Student: The target is a DUF1841 domain-containing protein from Leptospirillum: MNLFDRENQWRFSSIAQRKKVGPLEGEDQSIAELMDLHPELEPFWALGEGSASPQEVDGGIVNPFVHLMFHLQVQNQIEKEYPPEVKMAFLRLVEQGLSDHDALHAIIGVFADIAFRATRRAQTFDETEYVSSLSRLTVG

The starting nanobody, numbered sequentially, is: EVQLVESGGGLVQAGGSLRLSCAASGSGVRLDFVGWYRQAPGKQRVVVASIFGSGSLLYSNSVKGRFTISRDNAKNTVYLQMNSLKPEDTAVYYCWLDEDGVRFYWGQGTQVTVSS

Here is the predicted structure of the unmutated complex.
Amino acid sequence: MNLFDRENQWRFSSIAQRKKVGPLEGEDQSIAELMDLHPELEPFWALGEGSASPQEVDGGIVNPFVHLMFHLQVQNQIEKEYPPEVKMAFLRLVEQGLSDHDALHAIIGVFADIAFRATRRAQTFDETEYVSSLSRLTVG
Amino acid sequence: EVQLVESGGGLVQAGGSLRLSCAASGSGVRLDFVGWYRQAPGKQRVVVASIFGSGSLLYSNSVKGRFTISRDNAKNTVYLQMNSLKPEDTAVYYCWLDEDGVRFYWGQGTQVTVSS
Repeated sequence: MNLFDRENQWRFSSIAQRKKVGPLEGEDQSIAELMDLHPELEPFWALGEGSASPQEVDGGIVNPFVHLMFHLQVQNQIEKEYPPEVKMAFLRLVEQGLSDHDALHAIIGVFADIAFRATRRAQTFDETEYVSSLSRLTVG
Repeated sequence: EVQLVESGGGLVQAGGSLRLSCAASGSGVRLDFVGWYRQAPGKQRVVVASIFGSGSLLYSNSVKGRFTISRDNAKNTVYLQMNSLKPEDTAVYYCWLDEDGVRFYWGQGTQVTVSS
């Protein structure tokens, strides 16, 4: 899944509108549930393609589609156990004392940094860097 | 408009200590998820330490026991106390803030050089 794919960004805006009307199915329902976990992003979903660009809010720069895409990518990696080190890191961080939410965000932080660098440099995602970075995390 | 300003970097001999500060300024600043990354010459940028809104702490295993992350919410400042420094800790250290899951901010970095 291309992180900056315009069709995926439009899809998220459509899901945000449709989830208010009734239940969705499959992956769309999973995305809607993630959106509900991030109520601070609700105003951005209504912007359609406008919400797919960095937005200035209270002096900060945000991209709600990119943030949600990172969630989806990492959750899929854990569910599919690929790379297997992602689920291993998630379970280890939770065992060491992080909440599920904080453990996901720790992993998303590593994934996002590497994905962003790869995109800026027109390079492929470095999976070796990703899994080695995750193996070095420990709860204090 | 949140701005992150790192300070406290410098040159130190192996075994020494440094304390990095990251001052966050701007309207409505919250330190909900904040941390430090570092990038050594010719290496990828990696996580050093993070502190969550819950108060949970996360460290790279290469620094746990030597580095301590903390924050002072009244001053909107995050600290990295670095003890028992090694030449391998030589890097540019970046402060990073996720204010509410939506807004991402990075500092410009501060150089730490550890001589043997």

Tutor: All structures and binding effects here are computed predictions, not measurements.

Student: Binder Y59 in CDR2 makes a backbone hydrogen bond with target T138 and rests against G140. Is Y59→P expected to enhance or reduce affinity?

Tutor: Expected to reduce it. No reliable pose emerges. Proline lacks a backbone NH, so it probably disrupts pairing with the target's strand.

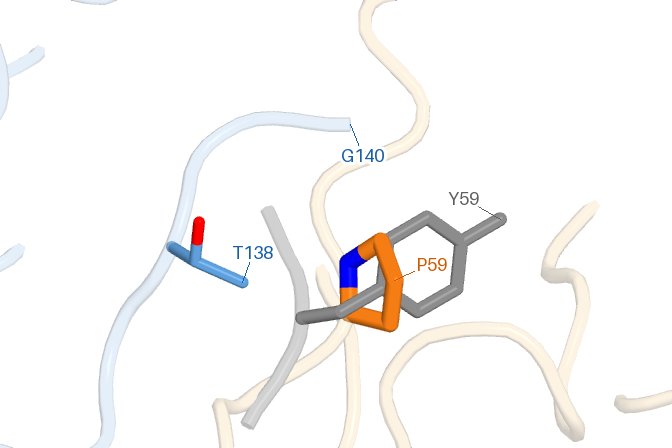
Y59→P overlaid on the earlier pose by target T138 and G140, with the old side chain gray, the new orange and target residues blue. The close-ups each come from a single predicted structure, whose polar contacts are dashed; the text follows the consensus of the predictions, so the two can differ.

Student: Binder L58 contacts target L137, T138 and V139; in CDR3, V102 contacts target L41, F44 and V62, and R103 target G60 and V62. Would a candidate with L58→Q, V102→Y and R103→N be predicted to bind weaker or stronger?

Tutor: Weaker, most likely, with its modelled placement uncertain. Losing hydrophobic packing may hurt, but no single substitution can be blamed.

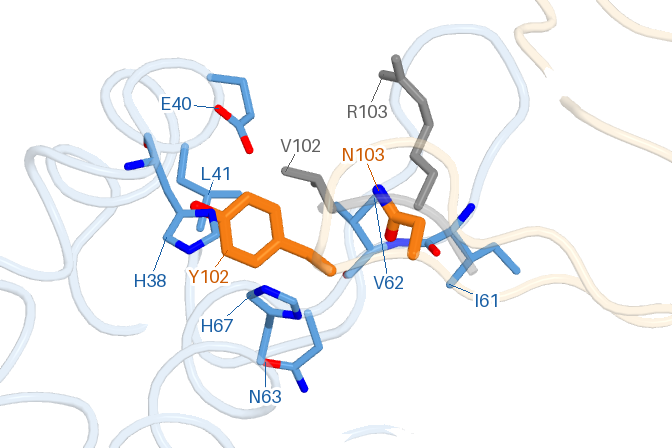
V102→Y and R103→N overlaid on the earlier pose near target L41, V62 and H67.

Student: Binder F52 in CDR2 lies against target L98, D102 and A106. How is predicted binding affected by F52→H?

Tutor: Negatively, and the pose is unresolved. A more polar ring may suit the leucine and alanine poorly.

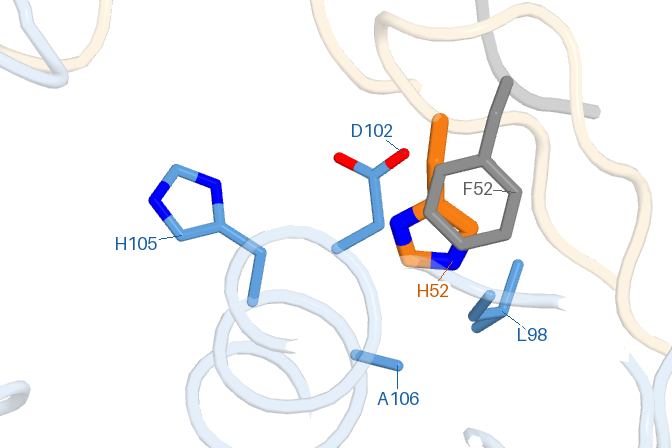
F52→H beside target L98, D102 and A106.

Student: Binder F104 in CDR3 touches target H67. How does F104→N alter recognition?

Tutor: Predicted recognition is about unchanged. Asparagine finds no steady contact, suggesting the ring contributes little in this design. The starting sequence remains the current lead.

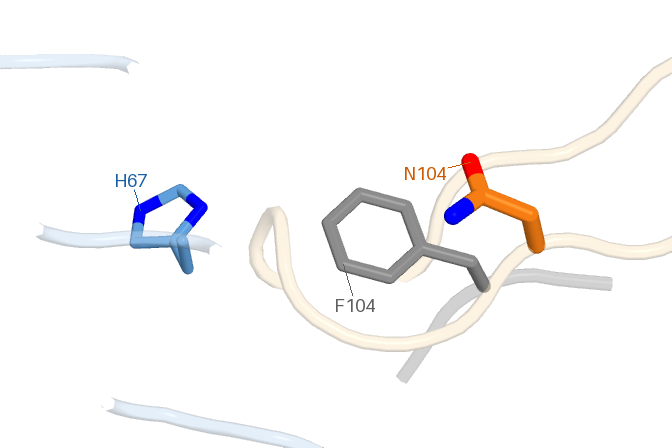
F104→N beside target H67.

Student: Binder F52 and R103 have the contacts described, and Y105 grazes target V57 and G59 to I61. Are F52→K, R103→W and Y105→Q together expected to raise or lower affinity?

Tutor: They are expected to lower it, leaving no dependable pose. Lysine may be a poor replacement for the ring at 52, though the effects are inseparable.

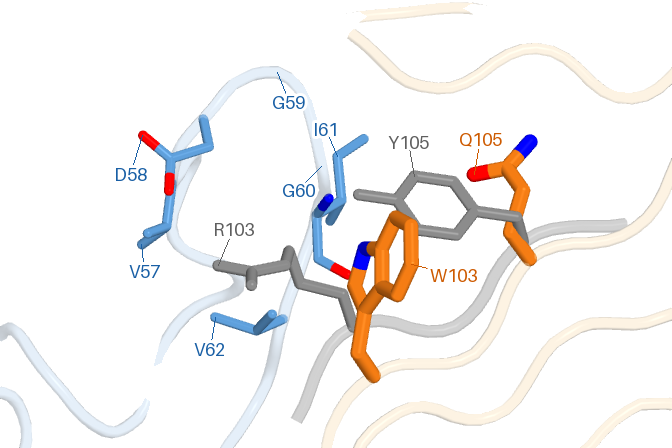
R103→W and Y105→Q overlaid on the earlier pose near target V57 to V62.

Student: Would F52→W, at that same patch of target L98, D102 and A106, be expected to bind weaker or stronger than the current lead?

Tutor: Weaker, the prediction suggests, again without a settled pose. Tryptophan may be too bulky, so being aromatic seems insufficient.

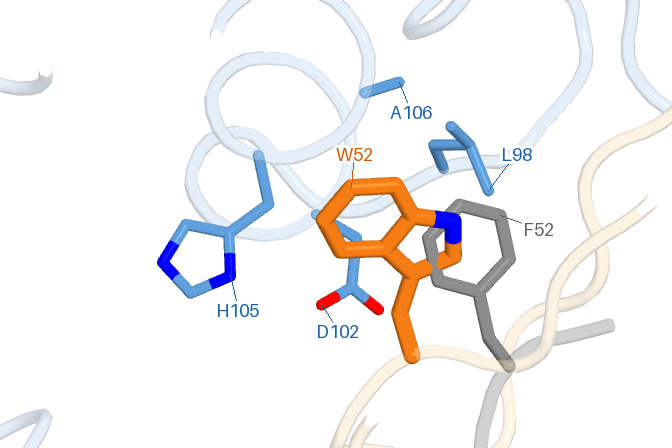
F52→W beside target L98, D102 and A106.

Student: The backbone of binder G101 hydrogen-bonds to target H67, while binder V102 and R103 both touch target V62. How is predicted binding affected by G101→R, V102→L and R103→S?

Tutor: Positively, and this candidate becomes the current lead. Binder R101 and L102 meet target E40, and S103 brushes target I61, V62 and H67. Binder Y37 gains a hydrogen bond to target G109's backbone, and binder D98 one to target H105. The loop may seat better as a whole; no substitution earns individual credit.

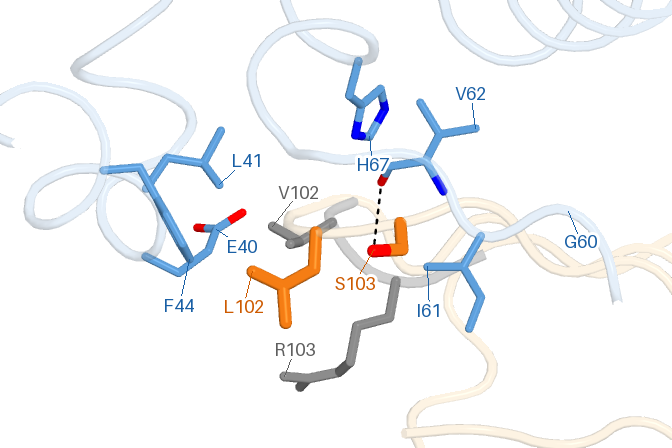
V102→L and R103→S near target E40, I61, V62 and H67.

Student: Binder L57 and Y59 pair through their backbones with target G140 and T138, and binder D98 hydrogen-bonds to target H105. How do L57→W, Y59→R and D98→E alter recognition?

Tutor: Predicted recognition worsens. The backbone pairing survives and binder E98 also reaches target H67, but binder L58 loses target L137, and binder R45 and K64 lose hydrogen bonds. Those losses may outweigh the gains.

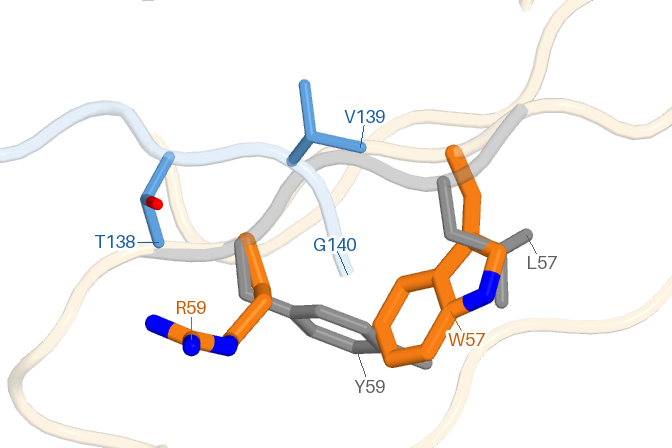
Y59→R and L57→W along target T138, V139 and G140.

Student: Binder S56 in CDR2 only skims target L98 and D102. Is S56→D expected to enhance or reduce affinity?

Tutor: Expected to reduce it. The aspartate contacts target L98 but sits near target D102, where the negative charges probably repel.

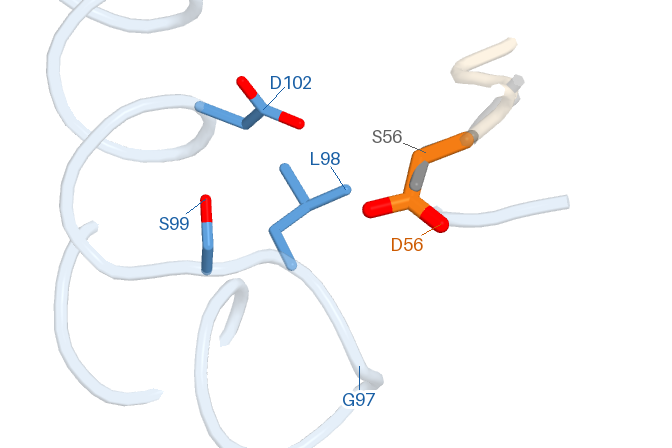
S56→D near target L98 and D102.

Student: Binder F33 in CDR1 now rests on target H105 and A106. Would the F33→Q candidate be predicted to bind weaker or stronger?

Tutor: Stronger, most likely, making it the current lead. Glutamine hydrogen-bonds to the backbone of target H105, and binder D32 gains a hydrogen bond to that residue too. A polar partner seems to suit this stretch of helix better than a ring.

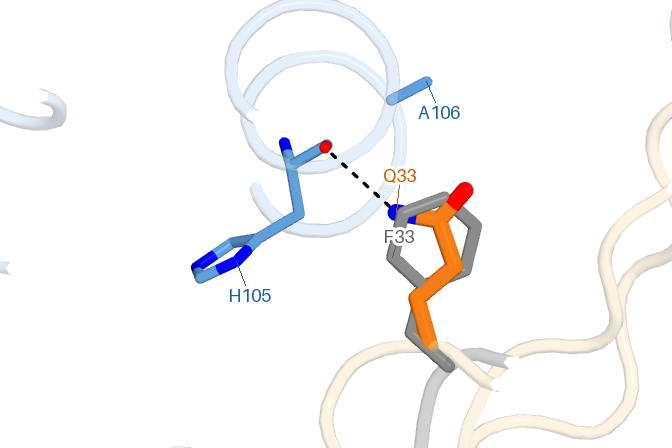
F33→Q beside target H105 and A106.

Student: So binder D32 both touches and hydrogen-bonds to target H105. How is modelled binding affected by D32→N?

Tutor: Positively, so the substitution joins the current lead. Asparagine keeps the packing but loses the hydrogen bond, so the contacts don't explain the gain. Shedding negative charge near an acidic surface might help.

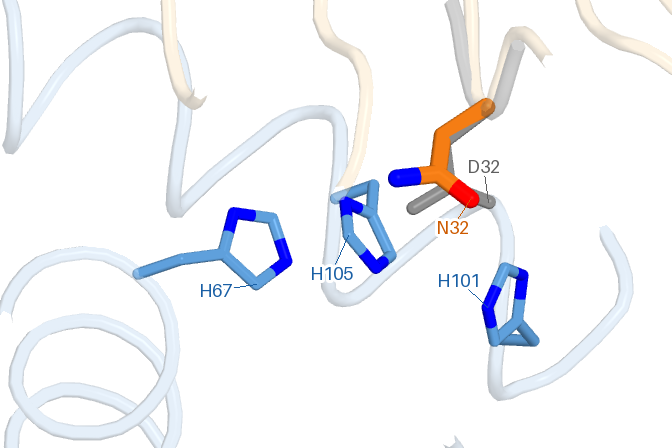
D32→N near target H67, H101 and H105.

Student: Binder F52 still contacts target L98, D102 and A106. How does F52→H alter recognition in this background?

Tutor: Predicted recognition worsens sharply, with no trustworthy pose. The site apparently still prefers a nonpolar ring of phenylalanine's size.

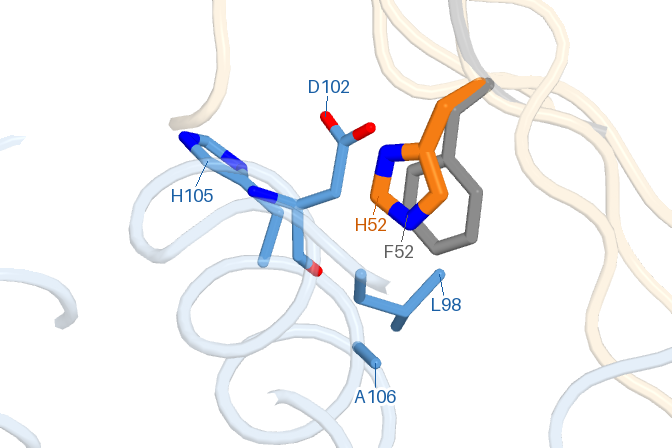
F52→H overlaid on the earlier pose by target L98, D102 and A106.

Student: Binder R101 now lies against target F44. Is R101→L expected to enhance or reduce affinity?

Tutor: Expected to reduce it greatly. Leucine sits against target H67 and H105 instead, and binder W106 loses its backbone bond with target G59 and its contact with F116. Arginine may hold CDR3 in an arrangement that supports those contacts.

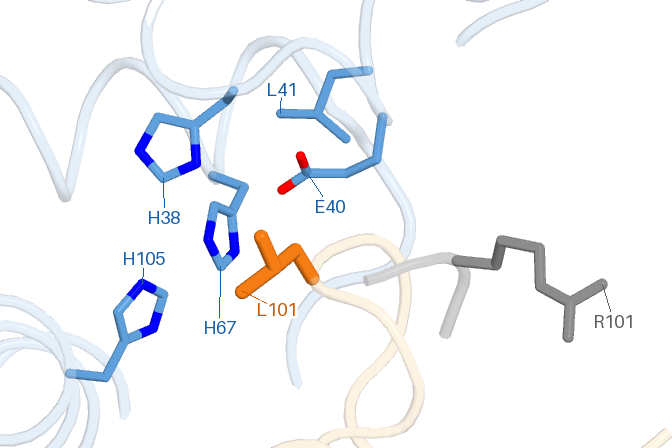
R101→L near target E40, H67 and H105, with the old binder overlaid on the new pose.

Student: Binder D98 in CDR3 hydrogen-bonds to target H105. Would the D98→F candidate be expected to bind weaker or stronger than the current lead?

Tutor: Much weaker, by prediction. The ring touches target H67, H105 and I108, but the hydrogen bond disappears, as do those from binder Q33 and S103. Bulk here probably disturbs a polar network.

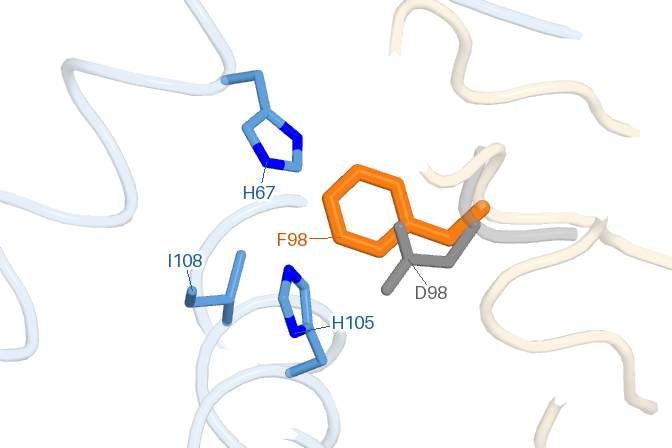
D98→F among target H67, H105 and I108.

Student: Binder F52 and D98 keep their partners, while S103 touches target I61 and hydrogen-bonds to N63's backbone. How is predicted binding affected by F52→I, D98→E and S103→D?

Tutor: Very negatively, with no clear placement. Each alters an existing contact, so the cause is unresolved.

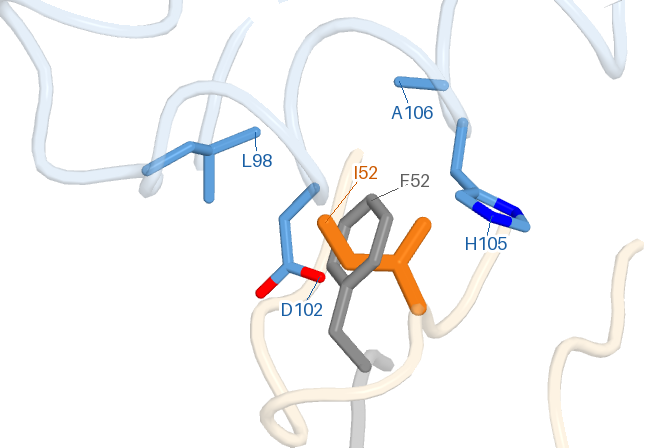
F52→I beside target L98, D102 and A106.

Student: Binder Y59 still pairs with target T138 and touches G140. How does Y59→L alter recognition?

Tutor: Predicted recognition worsens. The backbone bond remains, but the G140 contact goes, and binder L58 slips off target T138 and V139. Tyrosine's side chain may help position this strand.

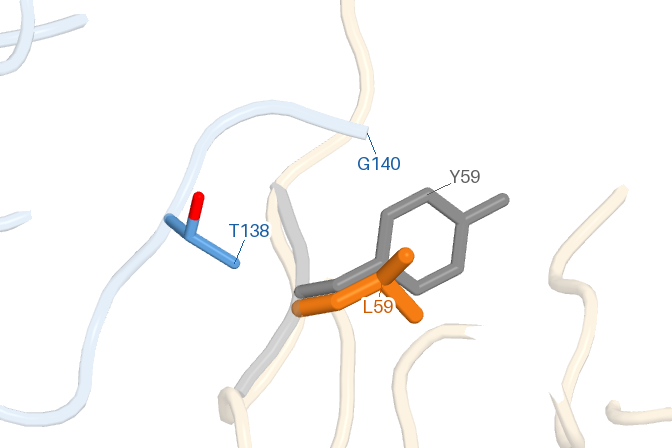
Y59→L beside target T138 and G140.

Student: Binder L58 nestles against target L137, T138 and V139. Is L58→F expected to enhance or reduce affinity?

Tutor: Expected to reduce it greatly, with no credible pose. The ring may not fit where leucine does.

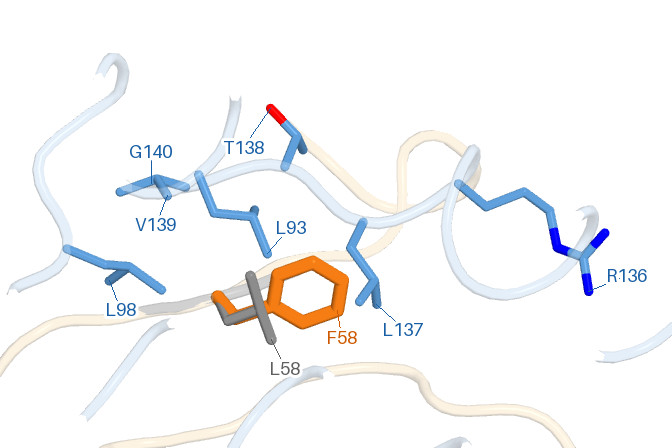
L58→F overlaid on the earlier pose near target L137, T138 and V139.

Student: Which design is best overall?

Tutor: The one carrying D32→N, F33→Q, G101→R, V102→L and R103→S, predicted to bind far better than the start, with a confidently modelled interface: EVQLVESGGGLVQAGGSLRLSCAASGSGVRLNQVGWYRQAPGKQRVVVASIFGSGSLLYSNSVKGRFTISRDNAKNTVYLQMNSLKPEDTAVYYCWLDEDRLSFYWGQGTQVTVSS

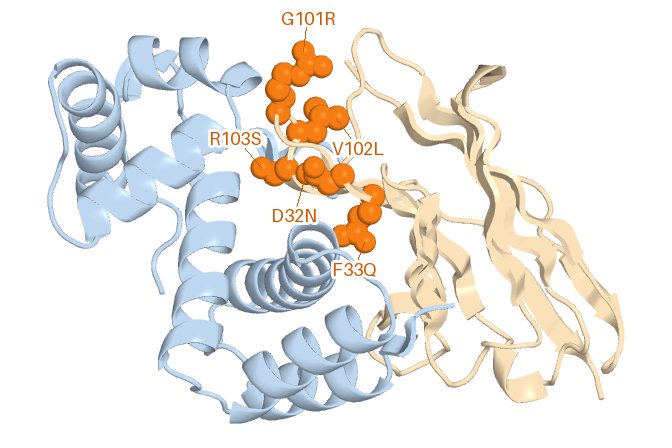
The final complex, with the target pale blue, the binder pale orange and side chains that differ from the start as orange spheres.

Student: What does this target want from a binder?

Tutor: The predictions favor backbone pairing from binder L57, Y59 and N61 with target G140, T138 and R136, keeping leucine at 58 and tyrosine at 59. They favor phenylalanine at binder 52 against target L98 and A106, and polar side chains around target H105: binder N32, Q33 and D98.

In CDR3 they favor arginine at 101 against target F44, accompanied by L102 and S103 along target I61 to N63. Binder F104, though seemingly dispensable at first, ends up against target F70, I108, A112 and F116. Framework Y37, R45 and W106 meet target D113, R45 through a salt bridge, though none of these is tested by substitution.

The predictions argue against proline in the paired strand, negative charge at binder 56 near target D102, bulkier aromatic side chains at binder 52, 58 or 98, histidine at 52, and leucine at 59 or 101.